Mutations in a minibinder directed at a Selenomonas PIN domain

The site on this PIN domain-containing protein from Selenomonas posed a problem of mixed chemistry. Its largely helical surface placed aliphatic and aromatic side chains among amides, hydroxyls and charges of both signs, so a binder had to cover nonpolar patches without leaving polar groups stranded. Structures and changes in binding were all computed, with nothing measured in the laboratory.

Target sequence: MRLYFDCCCYNRPFDDQSQQRIHDESEAILSLINRAAACGDTILDSSILRLEIERISEPVKKAKVQQLHRIASEVITYAPETRRRAEEIRQMTAIHEMDSLHLASAEFGNADVFLTTDMKLLKSCRNAGLHVRVMNPVSYLAEVIEHDGY

Starting sequence of the 93-residue minibinder: GGEEEEEEEEEEEESEERIDREMRLEIIRILIKNFLKFQKRKKKVGDEEELIKKLENQFKRHRRLLEDMDEEEKEELMELIREIVKEFIKKGK

Backbone model:
């Protein structure tokens, strides 16, 4: 499987874990990273991810996210097709420019699953004609545990 | 002048490298702990050597994370894996 984690996913393990949802999402993300290493899944990187991570303002959190992000193994090439597809997504949906760039990058990189903790994005992606499945990490982990007994 | 700037840059680089090393170890620690927690939930906890070998093999897949490690850091990684697995097995009894 080829997985694209949104920037919010890389942040989640370093967010306030006192909230149950944040803790559950953090655990799911870490489990999916461990599973990818065990099962040979590819975790995709992109120039859009690198741009967002570079703009994190808190230095300690930025350093942690930068180190976690290094588990991504394949870099998606940014291309003019990526920009054009992002614009198509924006025109067809209520999805904002940065999220549209992530989704277009994931499509260009042949991601099987785009993982995000942003509930508004998840809702906007329903029936949006995207070429990638968009899921919350908790939901995706539950799906793969059910199918292959991980 | 230039010597003070060079010395100040070296101190800043060393501080940044120390921070990066600390954060890398923290990432490794949370990944190991999550792996072991999940193994416990599956009730497929093998012996100590099996868990260590699985973790070593998994971290070899993280080439970009490992590429900045010198030999000392790689030894620290191996020791950290062994320590956490031993602690986990002791608590699981």
């Amino acid at each position: 499987m080829r997985l694209y984690f949104d920037c919010c996913c890389y942040n989640r393990p370093f967010d306030d874990q006192s909230q149950q949802r944040i803790h559950d999402e953090s655990e799911a993300i870490l489990s999916l990273i461990n599973r990818a290493a065990a099962c040979g899944d590819t975790i995709l990187d992109s120039s859009i991810l690198r741009l967002e991570i570079e703009r994190i303002s808190e230095p300690v959190k930025k350093a942690k996210v930068q180190q976690l992000h290094r588990i991504a193994s394949e870099v998606i090439t940014y291309a003019p097709e990526t920009r054009r597809r992002a614009e198509e997504i924006r025109q067809m949906t209520a999805i904002h420019e940065m999220d549209s760039l992530h989704l277009a990058s994931a499509e260009f990189g042949n991601a099987d699953v785009f993982l995000t903790t942003d509930m508004k994005l998840l809702k906007s992606c329903r029936n949006a004609g995207l070429h990638v499945r968009v899921m919350n990490p908790v939901s995706y982990l539950a799906e793969v545990i059910e199918h292959d007994g991980y | 002048g230039g010597e003070e700037e060079e010395e100040e840059e070296e101190e800043e680089e060393e501080s940044e490298e120390r921070i990066d090393r600390e954060m890398r170890l923290e990432i490794i620690r949370i990944l190991i702990k999550n792996f072991l927690k999940f193994q416990k939930r599956k009730k497929k906890v093998g012996d100590e050597e099996e868990l260590i070998k699985k973790l070593e093999n998994q971290f070899k897949r993280h080439r970009r994370l490992l590429e900045d490690m010198d030999e000392e850091e790689k030894e620290e990684l191996m020791e950290l894996i062994r320590e956490i697995v031993k602690e986990f097995i002791k608590k699981g009894k």

In the starting model, binder helix 1 ran from target A63 and K64, past F14 and S31, to Y150. Helix 2 and the following loop lay against target A37, A38 and I71, and helix 3 met target D45 and R70. Each step introduced binder mutations into the baseline, meaning the best design up to that point, and was compared with it. Residues belong to the binder unless assigned to the target.

Step 1. The predicted change in binding for R24F/L31M/R61K was a large decrease. In the baseline, R24 hydrogen-bonded to target Q67, L31 rested against target I33, and R61 lay on target A37. The variant could not be placed reliably on the target, so its contacts could not show which mutation was responsible. The starting design remained the baseline.

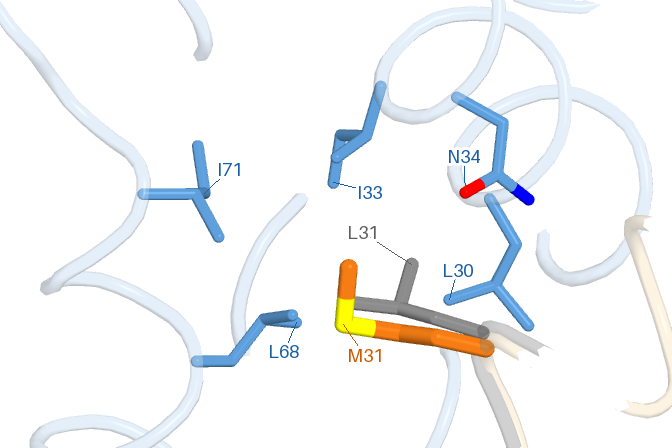
L31M near target L30, I33, N34, L68 and I71, with the old side chain in gray, the new one in orange and target residues in blue. The close-ups each come from a single predicted structure, whose polar contacts are dashed; some don't hold up in repeat predictions, and the text doesn't count them.

Step 2. Where R24N/F38L was made, predicted affinity fell steeply. The shorter N24 only grazed target Q67, losing arginine's hydrogen bond. Farther along helix 1, L38 kept target Y150 but exchanged target I145 for S31, while R64 lost its hydrogen bond to the backbone of target A72. Reduced reach at position 24 may have contributed, although the mutations were not separated.

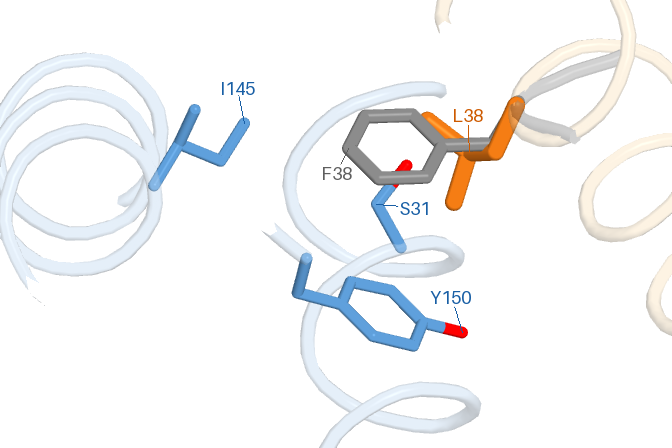
F38L with target S31, I145 and Y150.

Step 3. D20F/R24D/F38M was expected to lower affinity greatly. D20 had scarcely reached target Q67, and F20 found no lasting partner. D24 lost the hydrogen bond to that glutamine, and M38 lay against target S31 and Y150. Both the missing hydrogen bond and the shift away from target I145 recurred from step 2, so this comparison could not distinguish their effects.

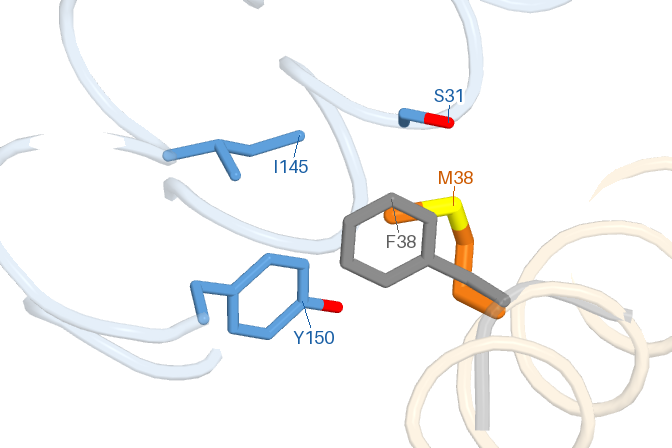
F38M with target S31, I145 and Y150.

Step 4. In silico, E26P/K37Y weakened binding severely. E26 had formed a salt bridge with target K64, and K37 another with target E27; neither replacement maintained contact with the target. Proline also lacks the backbone amide hydrogen used in helical hydrogen bonding. Lost charge pairing, distortion of helix 1, or both could have accounted for the result.

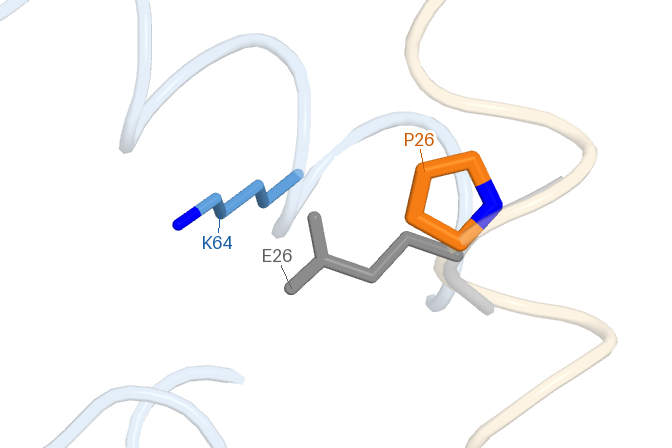
E26P with target K64.

Step 5. Of the baseline and the N34L/Q58Y variant, the better predicted binder was the baseline, by a wide margin. Binder N34 had hydrogen-bonded to target E27, S31 and N34, a network that a leucine side chain cannot sustain. Tyrosine added bulk where Q58 had met target A37 and A38. Either change might have been costly, but the variant had no dependable placement from which to judge.

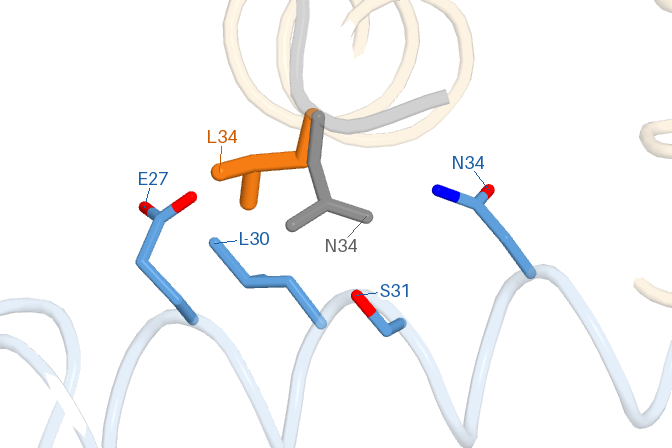
N34L, with the variant superimposed on the earlier design's pose, beside target E27, L30, S31 and N34.

Step 6. The computed change in binding for Q58I/H62F was an increase. I58, in helix 2, kept glutamine's contacts with target A37 and A38. In the adjoining loop, H62 had touched only target I71, whereas F62 also reached target I33 and A37. Nonpolar side chains probably suited this alanine and isoleucine patch better than polar ones, though neither mutation could be credited alone. Both were carried into the new baseline.

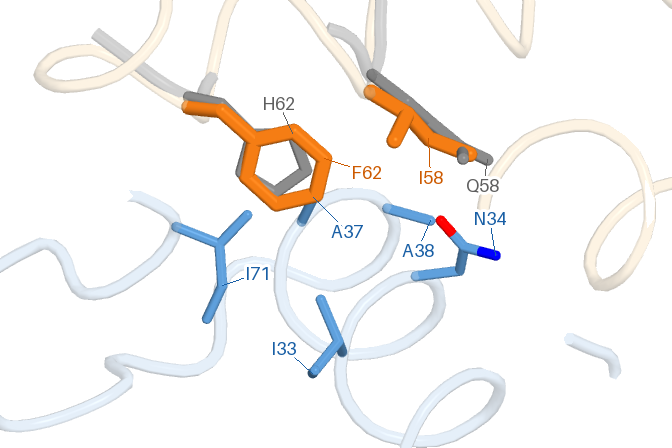
Q58I/H62F with target I33, N34, A37, A38 and I71.

Step 7. Where R24K/L31E/F62Y was introduced, modelled affinity dropped sharply. No reliable complex emerged, leaving only the old contacts as a guide. L31E put a charge, and F62Y a hydroxyl, at positions that had rested on target I33, while R24K shortened the side chain beside target Q67. The cost of stripping water from polar groups at a nonpolar patch was one plausible explanation.

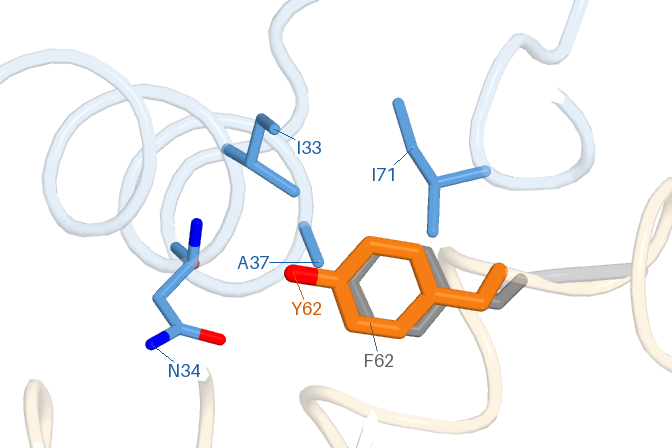
F62Y, with the variant superimposed on the earlier design's pose, beside target I33, N34, A37 and I71.

Step 8. D20T/F38M/K42M was expected to raise affinity. T20 remained marginal to target Q67. M38 lay on target S31 and Y150, giving up target I145, while M42 lost lysine's hydrogen bond to the target Y150 backbone but covered both I145 and Y150. R61 also gained a hydrogen bond to the backbone of target A37. M42 may have supplied packing that F38M left missing in step 3, although the designs differed elsewhere too, including at position 24. All three mutations joined the baseline.

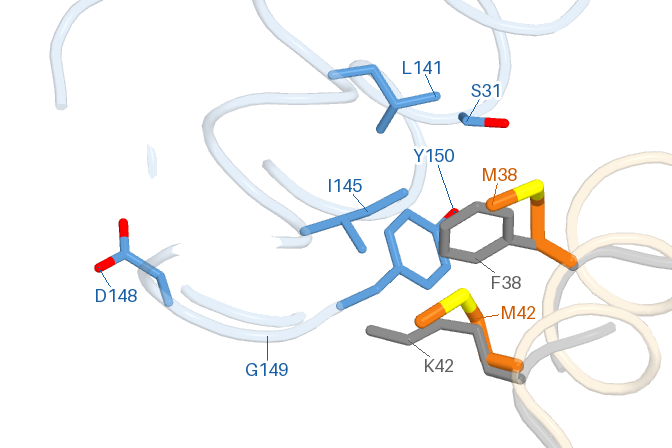
F38M/K42M with target S31, L141, I145 and Y150.

Step 9. In silico, I19L/M23E/I30M left affinity about the same. L19 made a new contact with target A63, E23 lay on target A63 and K64 as methionine had, and M30 added target P13 to F14 and L30. The extra packing along helix 1 brought no evident benefit, for reasons the contacts did not reveal, and the mutations were not retained.

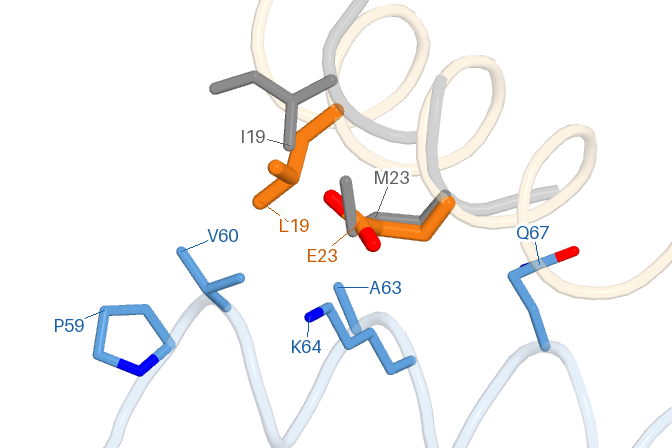
I19L/M23E with target P59, V60, A63, K64 and Q67.

Step 10. Between the baseline and the E11S/I19L/M23E variant, neither was clearly the better predicted binder. Position 11 stayed clear of the target, and L19 and E23 repeated their contacts from step 9. Glutamate formed no salt bridge with target K64, so its methylene groups may simply have stood in for those of methionine. The baseline was unchanged.

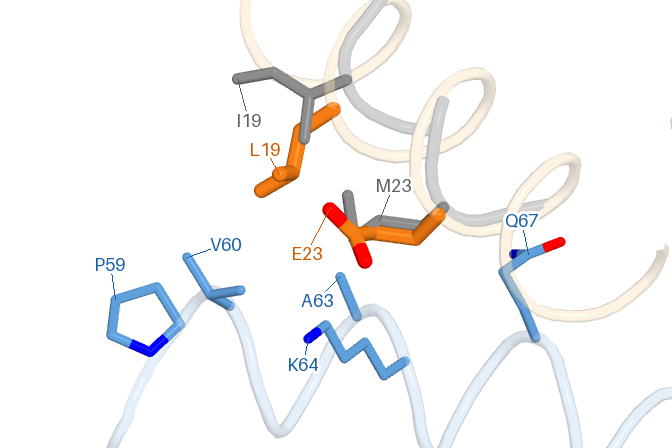
I19L/M23E beside target V60, A63, K64 and Q67.

Step 11. The predicted change in binding for K37R/M38V/R61M was negligible. R37 preserved the salt bridge to target E27, and M61 still rested on target A37, though without the backbone hydrogen bond. The smaller V38 left target Y150 and only brushed S31, and M42 lost target I145. These losses appeared tolerable in combination, but the variant was not adopted.

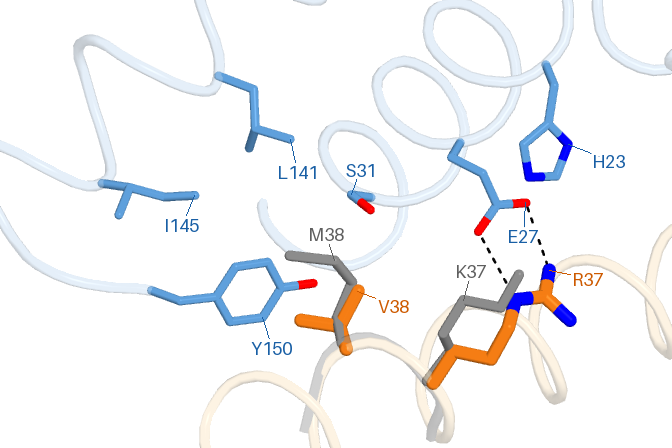
K37R/M38V with target E27, S31, I145 and Y150.

Step 12. Where E26I/M38Q/D68E was made, computed affinity declined. I26 lost the salt bridge to target K64, whereas E68 kept the one to target R70. Q38 hydrogen-bonded to target S31 but left Y150, and M42 again lost target I145. Because similar packing losses had been tolerated in step 11, the missing charge at position 26 was a likely contributor, consistent with step 4.

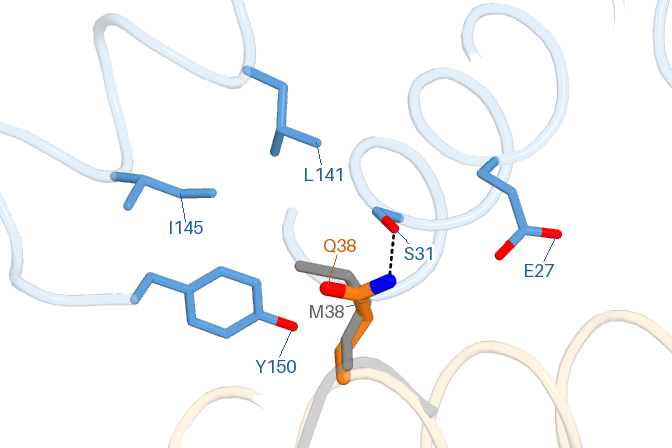
M38Q with target E27, S31, L141, I145 and Y150.

Step 13. R24T/R64I/D68N was expected to lower affinity substantially. T24 still hydrogen-bonded to target Q67. In helix 3, I64 remained against target R70 but lost arginine's salt bridge to target D45 and its hydrogen bond to the A72 backbone. N68 gave up the salt bridge to target R70, although E67 formed one instead. Disrupted charge pairing probably mattered, but a cost from replacing R24 could not be excluded.

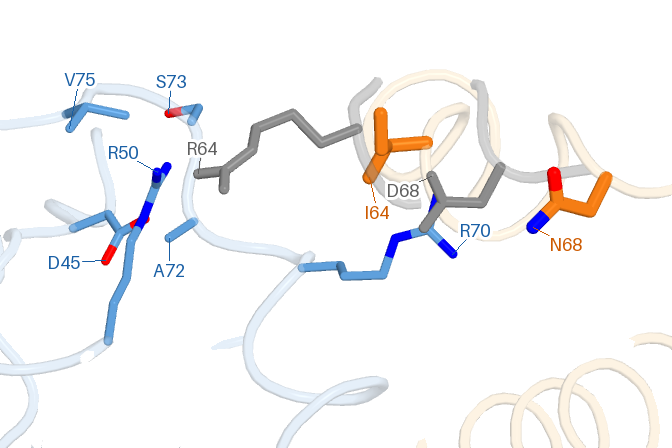
R64I/D68N with target D45, R50, R70 and A72.

Step 14. In silico, G1S/T20A did not appreciably alter affinity. The N-terminal residue had no persistent target contact in either form, and A20 only skimmed target Q67, as threonine had. This suggested that the threonine hydroxyl had contributed little in step 8. The baseline was kept.

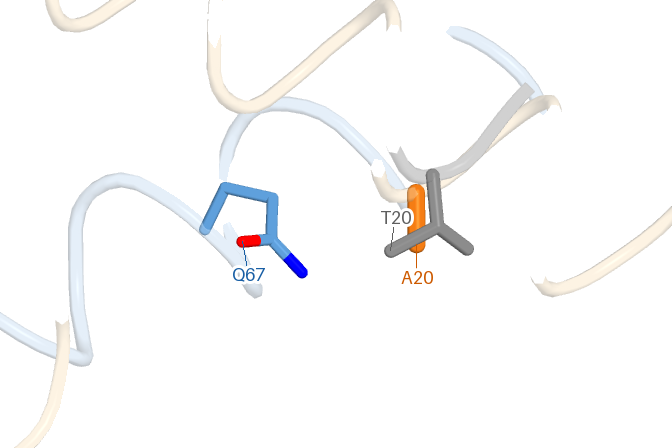
T20A with target Q67.

Step 15. Of the baseline and the I27V/K33Q/L51M variant, neither was predicted to bind noticeably better. Although a carbon smaller, V27 retained isoleucine's contacts with target F14, K64, Q67 and L68, while positions 33 and 51 stayed off the interface. L31 and F35 gained packing on target L30 and N34, respectively, and binder N34 lost a hydrogen bond to target E27. A smaller branched side chain seemed adequate at position 27, but the baseline stood.

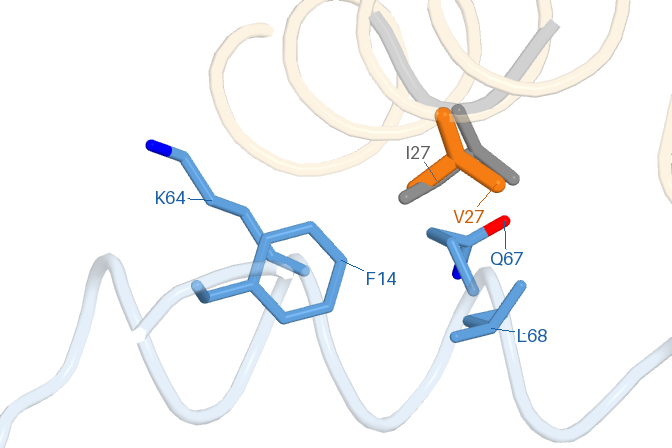
I27V with target F14, K64, Q67 and L68.

Step 16. The modelled change in binding for M23E/K37R was essentially nil. E23 remained against target A63 and K64, and R37 paired with target E27. As in steps 9 to 11, each replacement appeared to do the work of the original residue. Neither was carried forward.

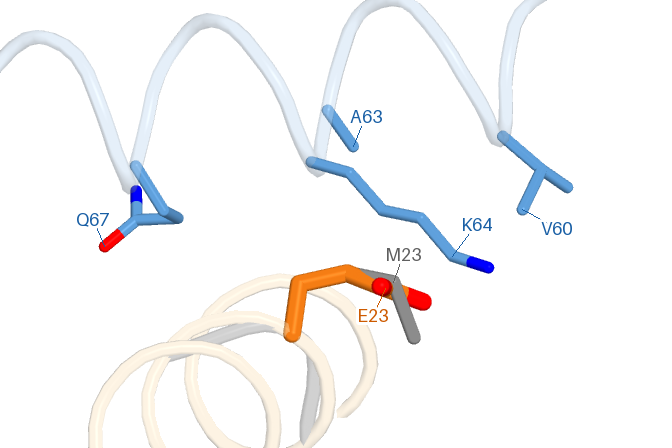
M23E with target V60, A63, K64 and Q67.

Step 17. Where I27F/M38A/K44A was introduced, predicted affinity fell far below the baseline. F27 kept target Q67 and L68 but left F14 and K64 for I71, suggesting that the ring did not fit where isoleucine and valine had. A38 no longer engaged the target, A44 lost lysine's hydrogen bond to the target Y150 backbone, and M42 lost target I145. With both regions disturbed, the loss could not be assigned to one mutation.

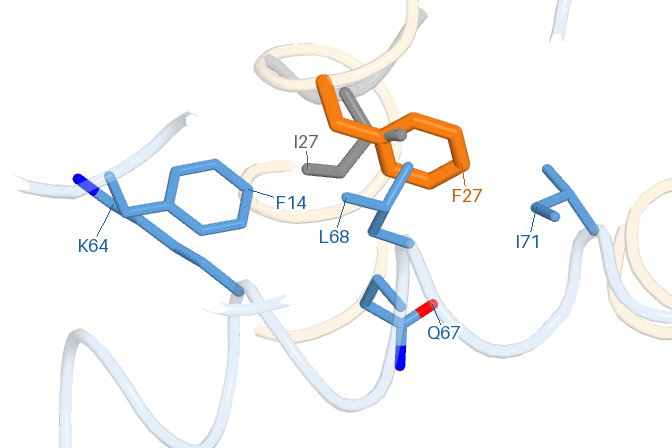
I27F with target F14, K64, Q67, L68 and I71.

The best design overall came from step 8. It carried D20T/F38M/K42M/Q58I/H62F, was predicted to bind better than the starting design, and had a confidently modelled interface.

Final sequence: GGEEEEEEEEEEEESEERITREMRLEIIRILIKNFLKMQKRMKKVGDEEELIKKLENIFKRFRRLLEDMDEEEKEELMELIREIVKEFIKKGK

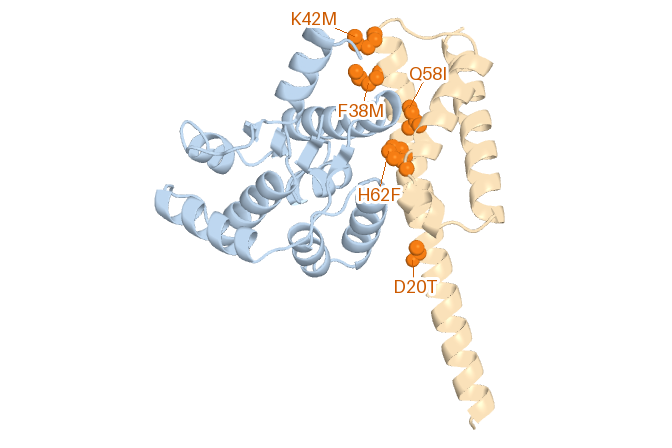
The final complex, with the target in pale blue, the binder in pale orange and side chains that differ from the start as orange spheres.

Although mutations were always assessed in groups, the predictions broadly favored nonpolar packing in three places. These were I58 and F62 over target I33, A37, A38 and I71; methionines at 38 and 42 around target I145 and Y150; and a compact branched residue, isoleucine or valine, at 27 against target F14 and L68, supported by aliphatic residues at 30 and 31.

Around these patches, the predictions favored matched polar partners: R24 at target Q67, an acid at 26 for target K64, asparagine at 34 for the network around target S31, lysine or arginine at 37 for target E27, R64 for target D45, and an acid at 68 for target R70. Positions 19, 23 and 61 tolerated some variation, as did 20. Changes to avoid, on this computed evidence, were removing those paired charges, replacing R24 or binder N34, placing proline within helix 1 or a ring at 27, and adding polar groups at 31 and 62.